Researcher: The target is a bacterial GNAT family N-acetyltransferase: MAAIEIHPATPERWSDLERLFGPNGANSGCWCMWWRLTRSEWSAARGAGARAMLKRLVKRGAPPPGLLAYVAGDCVGWCALAPRVDYPVLDRSRNLAPVDDAPVWSLTCFFVKRGWRRKGVTAALIAGAIAAAREAGAPMLEAYPWDPHGAKSSGTVFTGLASTFERLGFREVARRAPQRPILRLRL

The starting nanobody, numbered sequentially along its chain, is: QVQLQESGGGLVQPGGSLRLSCAASGRTSNIPQDSWFRQAPGKEREFVAVAYSSRGEKFYADSVQGRFTVSRDDAKNTVYLQMNSLKPEDTAVYYCAIAIRIAPGSYVFYWGQGTQVTVSA

Predicted structure:
């Protein structure tokens, strides 16, 4: 199995992220900005606006808005990782509102290059997020994956599957929507 | 680079014990995280155990909690998985994985080649 390098999305790596997301901006012009924007901001920004916002976050340098996965120098994956407070959508969601007062860092969004899916890139990104968050002093990680409960998954792979996180040691702490558990890993 | 060599697998009766070893060689440094995963035929690779060096914390999958113990010998750059009270459902190829920090916030993840554990039914 090839080694996977995990790096923070630093200013020097913006072009790798831009190339990874491609002309579709990951999915339908999202640029992984949906979690950070109000509904009206999202409607206005989708596409070029979201790209510019993500670029600004990356170019600011610290904190990086996520992690990139590389195999043999090729950027093949992304995950969004930041303190929960950076994702106001979570507080406005009835189903994803805070479980408690614990400070957490959130893993909200994944993108894996076509041809690299189902080859361990998501697992490496989650493992890298664990290591990076621990290094940064975060006490806990939180994730909001899709759990199909036997139903076939359709298009929610961008938050990851609950089973993938559970296989990496995350445990469910709440389930207000049947297919959207809140999972945590203490660091 | 880094090479991982697992050993200690084999055939064992239910209720028996095995100790897996994972020796790391090559350009190694302090390893902030070492993990064990397993893959049964026709199934996806699943988490078994993880140990973090910073606080000595260890976490286990629910299915192995209380039966498996991860440990490490830093002098030998070797990670161990002690497996007790083995069950047929523990039959799998077991992989070690390590993270090596290569810069602030940057890691390389290496996986071993795997060692077969078979618990006879």
């Amino acid at each position: 199995m090839a080694a996977i390098e995990i790096h923070p999305a630093t200013p020097e790596r913006w072009s790798d992220l831009e190339r990874l997301f491609g002309p579709n901006g990951a999915n339908s012009g999202c640029w992984c900005m949906w979690w950070r924007l109000t509904r009206s901001e999202w409607s206005a920004a989708r596409g070029a606006g979201a790209r510019a916002m993500l670029k600004r976050l990356v170019k600011r340098g610290a904190p990086p808005p996520g992690l990139l996965a590389y195999v043999a120098g090729d950027c093949v994956g992304w995950c969004a990782l930041a303190p929960r407070v950076d994702y106001p959508v979570l507080d406005r969601s009835r189903n994803l509102a805070p479980v408690d007062d614990a400070p957490v860092w959130s893993l909200t969004c994944f993108f894996v290059k076509r041809g690299w899916r189902r080859k361990g890139v998501t697992a490496a990104l989650i493992a890298g997020a664990i290591a990076a968050a621990r290094e940064a002093g975060a006490p806990m990680l939180e994730a909001y994956p899709w759990d199909p409960h036997g139903a076939k998954s359709s298009g929610t792979v961008f938050t990851g599957l609950a089973s993938t996180f559970e296989r990496l040691g995350f445990r469910e702490v709440a389930r207000r929507a049947p297919q959207r558990p809140i999972l945590r890993l203490r660091l | 680079q880094v090479q991982l060599q697992e050993s200690g697998g084999g055939l064992v009766q239910p209720g028996g014990s095995l100790r897996l070893s994972c020796a790391a060689s090559g350009r190694t440094s302090n390893i902030p995280q070492d993990s064990w995963f397993r893959q049964a035929p026709g199934k996806e690779r699943e988490f078994v155990a993880v140990a973090y060096s910073s606080r000595g914390e260890k976490f286990y999958a629910d299915s192995v909690q209380g039966r498996f113990t991860v440990s490490r010998d830093d002098a030998k750059n070797t990670v161990y998985l002690q497996m007790n009270s083995l069950k047929p459902e523990d039959t799998a190829v077991y992989y070690c994985a390590i993270a090596i920090r290569i810069a602030p916030g940057s890691y390389v993840f290496y996986w071993g080649q795997g060692t077969q554990v078979t618990v006879s039914a």

Modeller: All structures and outcomes here are computed predictions, not measurements.

Researcher: Binder Q33 grazes target A127, I130 and A131, while binder S106 rests against and hydrogen-bonds to target H7. Is Q33F/S106A predicted to make the nanobody stickier?

Modeller: No, it is modelled as about equally sticky, so the starting design remains the parent. F33 settles on A127, and A106 touches H7 without the hydrogen bond. Binder R45 and F59 also reach target M1 and G169, respectively. Gains and losses may cancel.

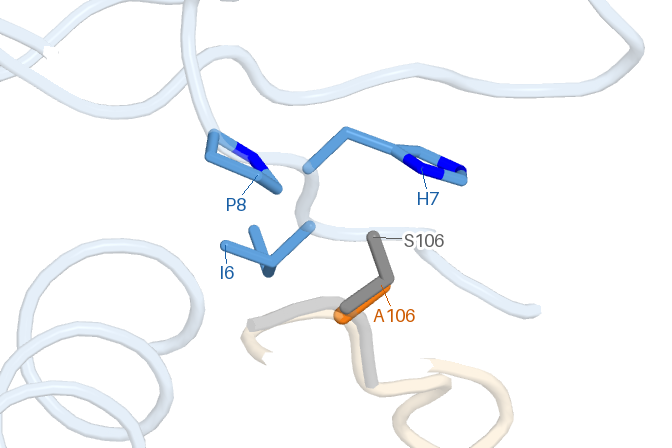
S106A beside target I6, H7 and P8, with the old side chain gray, the new one orange and target residues blue. Dashes in these pictures mark polar contacts in a single prediction; the text goes by what most predictions agree on, which may be fewer bonds.

Researcher: In CDR3, R101 lies against target E135 in a salt bridge, and G105's backbone hydrogen-bonds to that glutamate. What's R101K/G105A likely to do to binding?

Modeller: Likely nothing, by prediction, so the parent stays. Lysine keeps the salt bridge, while A105 keeps the backbone bond and adds contact with target P8. Preserving both polar links probably makes the pair tolerable.

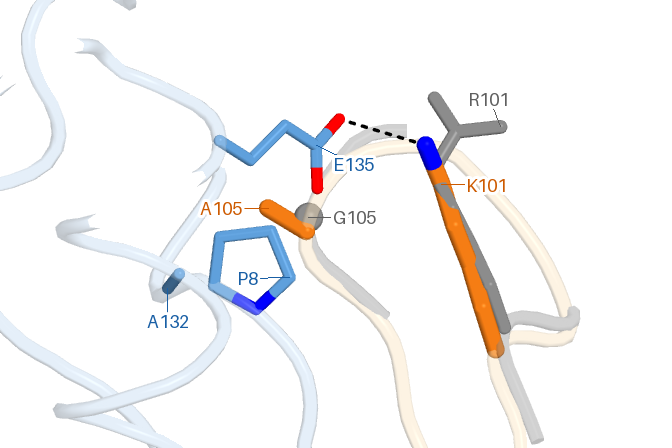
R101K/G105A with target P8, A132 and E135.

Researcher: In CDR2, Y52 leans on target I130 and R134, and E57 forms a salt bridge with R134. Would you expect Y52Q/E57S to loosen the hold?

Modeller: Yes, the predicted hold loosens, and the variant is dropped. No reliable pose emerges. Losing the ring, the charge or both could be responsible.

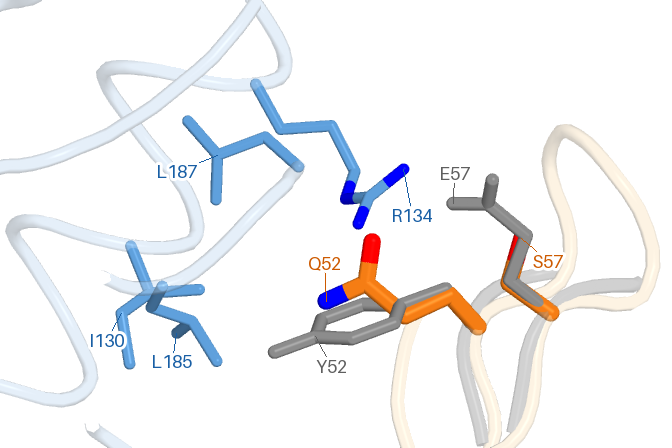
Y52Q/E57S laid onto the parent's pose, near target I130, R134, L185 and L187.

Researcher: Binder G105 and S106 hydrogen-bond to target E135 and H7, respectively. Does G105Q/S106L make the modelled binder stickier?

Modeller: No, far less sticky in the prediction, and it is discarded. Its placement is uncertain. Leucine may fit poorly beside H7, or polar glutamine may not suit the surface facing position 105.

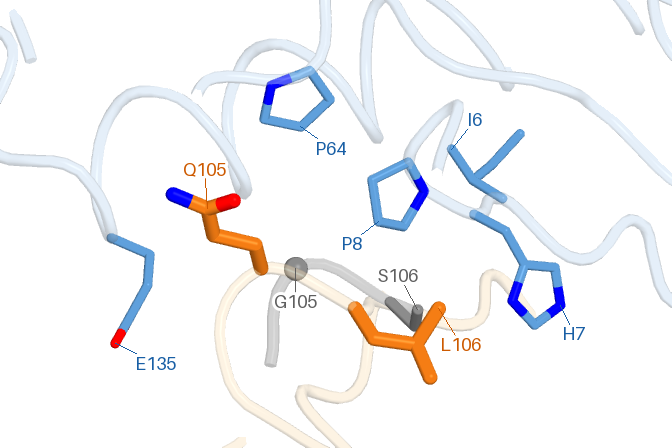
G105Q/S106L with target H7, P8 and E135.

Researcher: Binder Y52 contacts target I130 and R134. Binder Y107 pairs backbones with target I6, covers A131 and A132, and hydrogen-bonds to E135 and A131's backbone. What's Y52D/Y107H likely to do?

Modeller: Predicted binding is about the same, so the parent stands. H107 keeps the I6 and E135 bonds and still lies on A131. D52 takes over the R134 salt bridge from binder E57, which may offset losing the ring.

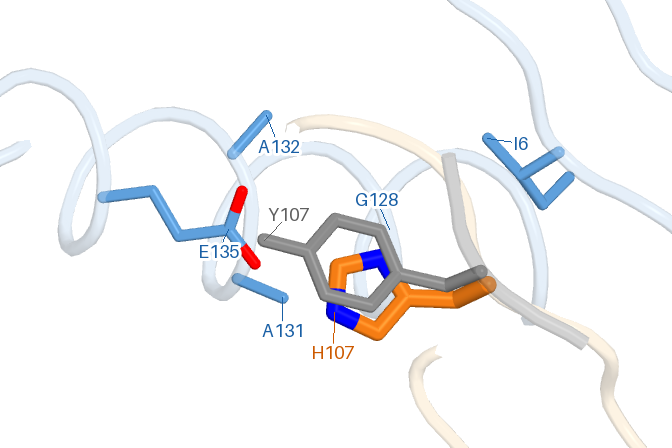
Y107H with target I6, A131, A132 and E135.

Researcher: Would you expect Y52G/E57D, changing two binder residues that engage target R134, to loosen the hold?

Modeller: Yes, the computed hold loosens, so neither mutation is kept. The pose is unresolved, but glycine offers no side chain for packing, and the shorter aspartate might not reach R134.

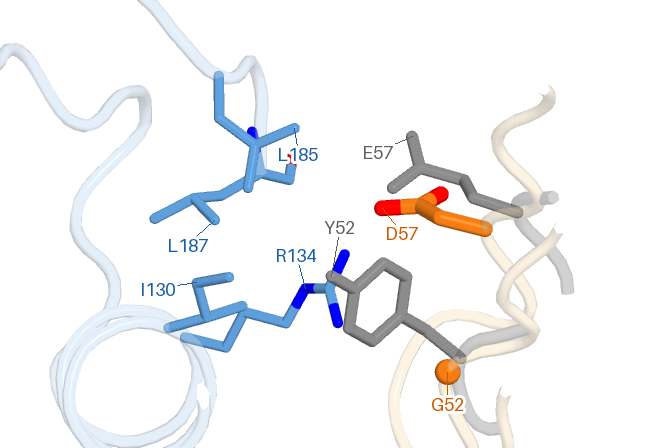
Y52G/E57D with target I130, R134, L185 and L187.

Researcher: Q33, in CDR1, only brushes target A127, I130 and A131. Is Q33A predicted to be stickier?

Modeller: No, it is predicted to be less sticky and is set aside. There is no dependable structure. Since phenylalanine was tolerated alongside S106A, some bulk facing this target helix may matter.

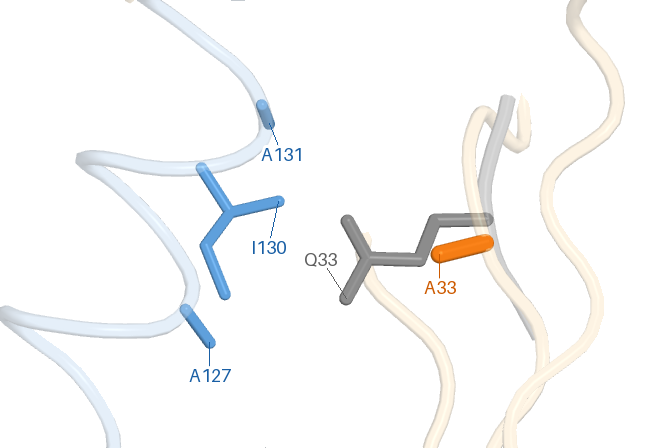
Q33A with target A127, I130 and A131.

Researcher: Binder Y52 sits on target I130 and R134, and binder P104 skims target P8 and E135. What's Y52W/P104S likely to do to binding?

Modeller: Likely diminish it, the prediction says, so the parent stays. The new contacts are uncertain. Tryptophan could be too large, or losing proline could make CDR3 floppier.

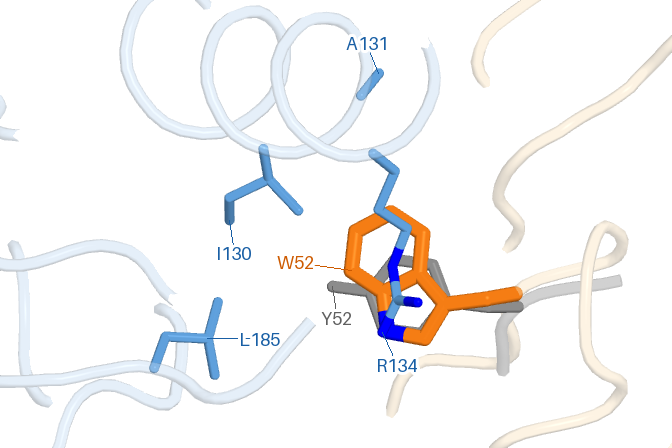
Y52W with target I130, A131, R134 and L185.

Researcher: Would you expect Y52F alone, at that same contact with target I130 and R134, to loosen the hold?

Modeller: Yes, the modelled hold loosens, and tyrosine stays. Only the hydroxyl is removed, suggesting that it matters. The parent's contacts don't show why, and the variant has no trustworthy pose.

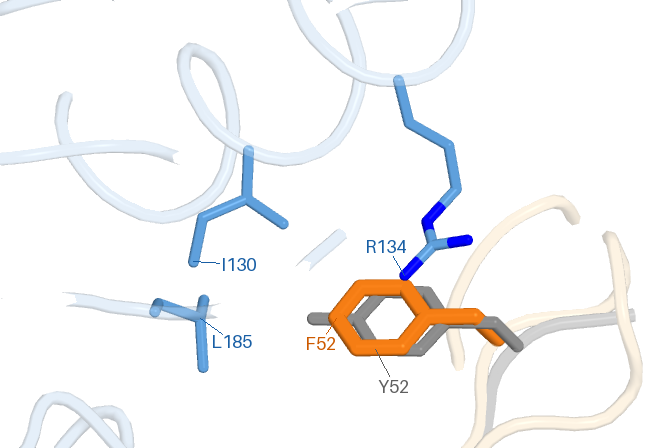
Y52F with target I130, R134 and L185.

Researcher: Binder F59 lightly touches target R186, and binder G105 bonds through its backbone to target E135. Is F59L/G105N predicted to be stickier?

Modeller: No, it is computed to be less sticky and isn't kept. With no settled pose, either the lost aromatic ring at 59 or the polar amide at 105 could be the cause.

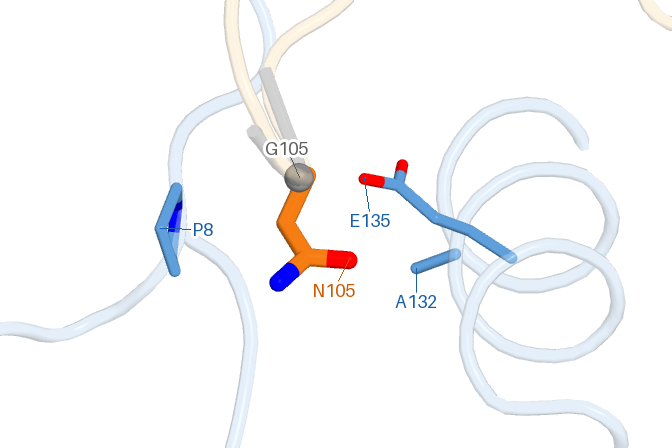
G105N with target P8, A132 and E135.

Researcher: Binder S106 and V108 lie along a target strand, against H7 and E5. What's S106R/V108S likely to do to binding?

Modeller: Likely diminish it greatly, by prediction, so it is dropped. Its contacts can't be read reliably. Both variants with a large residue at 106 fare very poorly, hinting at limited room, though neither isolates that change. Losing valine, which favors strands, could also hurt.

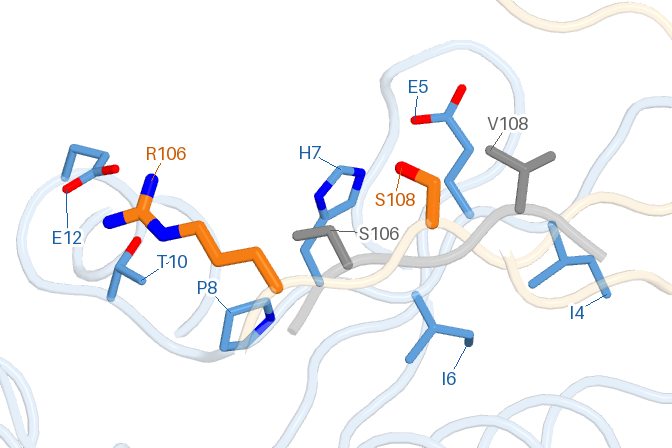
S106R/V108S with target I4, E5, I6, H7 and P8.

Researcher: Binder Y52 contacts target I130 and R134. Binder R55 sits near R134's like charge and hydrogen-bonds to target L187's backbone. Would you expect Y52T/R55Q to loosen the hold?

Modeller: Yes, it is predicted to loosen, and the parent remains. No clear pose results. Any relief from charge repulsion is perhaps outweighed by losing the tyrosine or arginine's hydrogen bond.

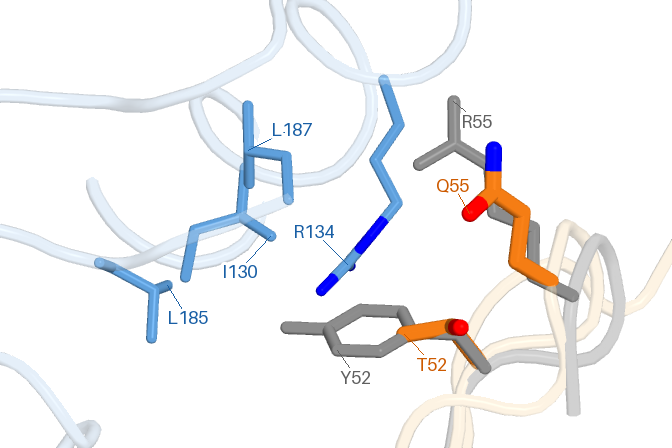
Y52T/R55Q with target I130, R134, L185 and L187.

Researcher: Binder G105 offers just its backbone bond to target E135. Does G105F make the modelled binder stickier?

Modeller: Yes, it is predicted to be stickier and becomes the parent. F105 keeps that bond and spreads over target P8, A132, E135 and A136, while binder R45 gains contact with target M1. The ring probably covers a mostly nonpolar patch that alanine only begins to reach and amides would suit less well.

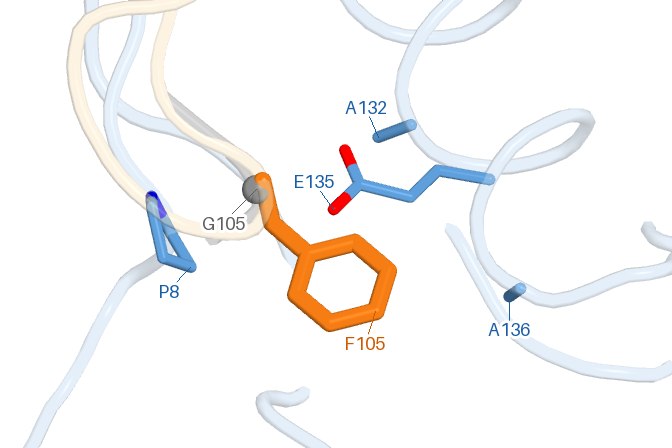
G105F with target P8, A132, E135 and A136.

Researcher: Neither I31 in CDR1 nor A99 in CDR3 touches the target consistently. What's I31A/A99L likely to do to binding?

Modeller: Likely enhance it greatly, by prediction, and both join G105F in the parent. L99 reaches target A127, while A31 still has no stable contact. Binder P32, F59 and Y107 gain packing against target A131, L168 and I6, respectively. Binder E57 loses its bridge to target R134, and binder F109 leaves target I6 and G128. Leucine may fill a gap against the helix, but I31A could contribute by reshaping CDR1.

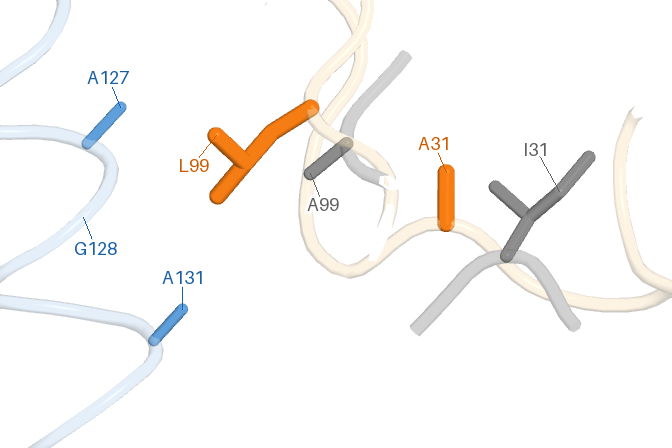
I31A/A99L with target A127, G128 and A131.

Researcher: Binder E57 now just grazes target R186, and binder P104 grazes target E135. Would you expect E57D/P104H to loosen the hold?

Modeller: No, the predicted hold is essentially unchanged, and the parent stays. H104 hydrogen-bonds to E135, while D57 has no lasting contact. E135 already has several partners, so another may add little.

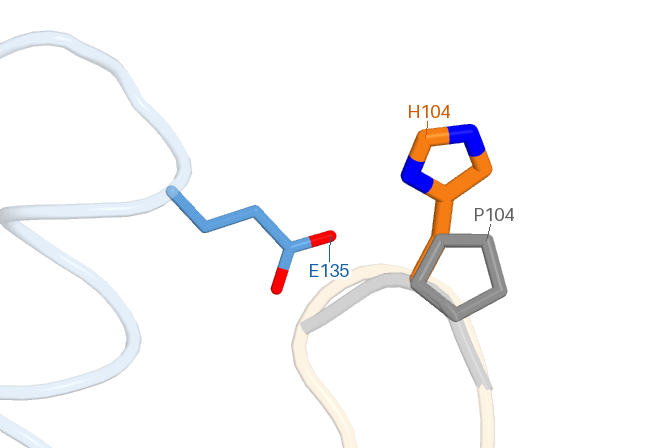
P104H with target E135.

Researcher: Is E57R, reversing the binder's charge at that faint contact with target R186, predicted to be stickier?

Modeller: No, about equally sticky as modelled, so it isn't adopted. R57 lies against R186, bringing like charges together, while binder R55 moves away from R186's charge and bonds to target L187's backbone. These changes may balance.

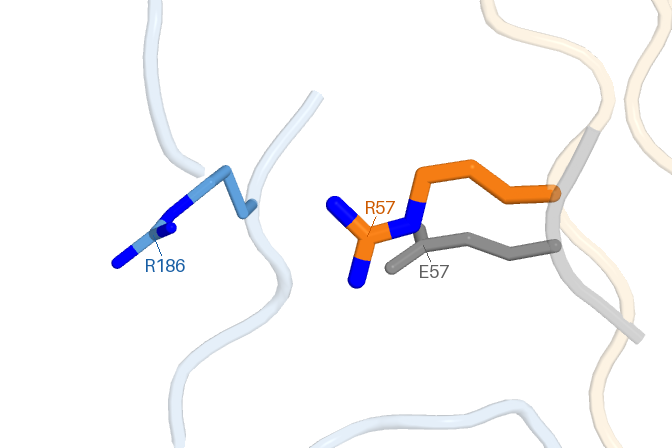
E57R with target R186.

Researcher: Binder S54 touches and hydrogen-bonds to target R134, while binder I100 has no persistent target contact. What's S54A/I100T likely to do to binding?

Modeller: Likely enhance it, according to the prediction, making this the parent. A54 only brushes R134, and T100 makes no steady contact, but binder R55 gains hydrogen bonds to the backbones of target R186 and L187. Releasing R134 might let CDR2 resettle, though the contacts don't establish which mutation helps.

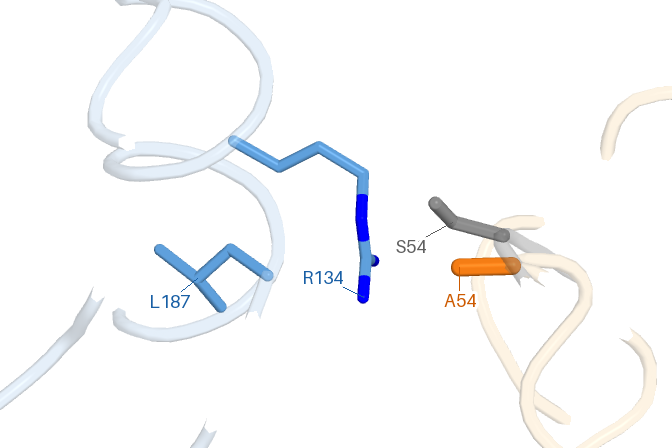
S54A with target R134 and L187.

Researcher: Which design comes out best overall?

Modeller: The one carrying I31A/S54A/A99L/I100T/G105F. It is predicted to bind far better than the start, with a confidently modelled interface: QVQLQESGGGLVQPGGSLRLSCAASGRTSNAPQDSWFRQAPGKEREFVAVAYSARGEKFYADSVQGRFTVSRDDAKNTVYLQMNSLKPEDTAVYYCAILTRIAPFSYVFYWGQGTQVTVSA

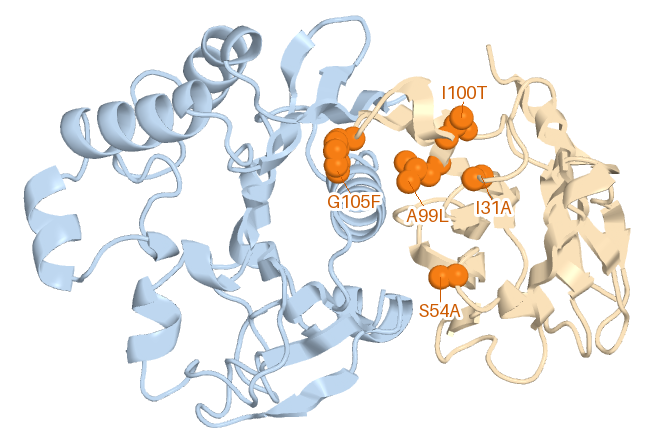
The whole final complex, with the target pale blue, the binder pale orange and side chains that differ from the start as orange spheres.

Researcher: What does this target want from a binder?

Modeller: The predictions favor a CDR3 that pairs with the target's N-terminal strand, with binder Y107 and F109 making backbone bonds to target I6 and I4. They favor a small residue at binder 106 beside target H7, and a positive one at binder 101 facing target E135.

Around that core, they favor hydrophobic bulk against the alanine-rich helix: phenylalanine at binder 105 over target P8, A132 and A136, and leucine at binder 99 on target A127, though L99 is only seen together with A31. Binder A54 and T100 are likewise favored as a pair.

In CDR2, they favor keeping Y52, which in the final model rests on target I130 and hydrogen-bonds to L168's backbone. Binder R55 engages the target's C-terminal backbone, while binder 57 tolerates either charge once its salt bridge is gone.

They disfavor trimming binder Q33 to alanine or removing Y52's hydroxyl. Less certainly, because these mutations come in pairs, they also disfavor amides at binder 105, bulky residues at 106 and serine at 108.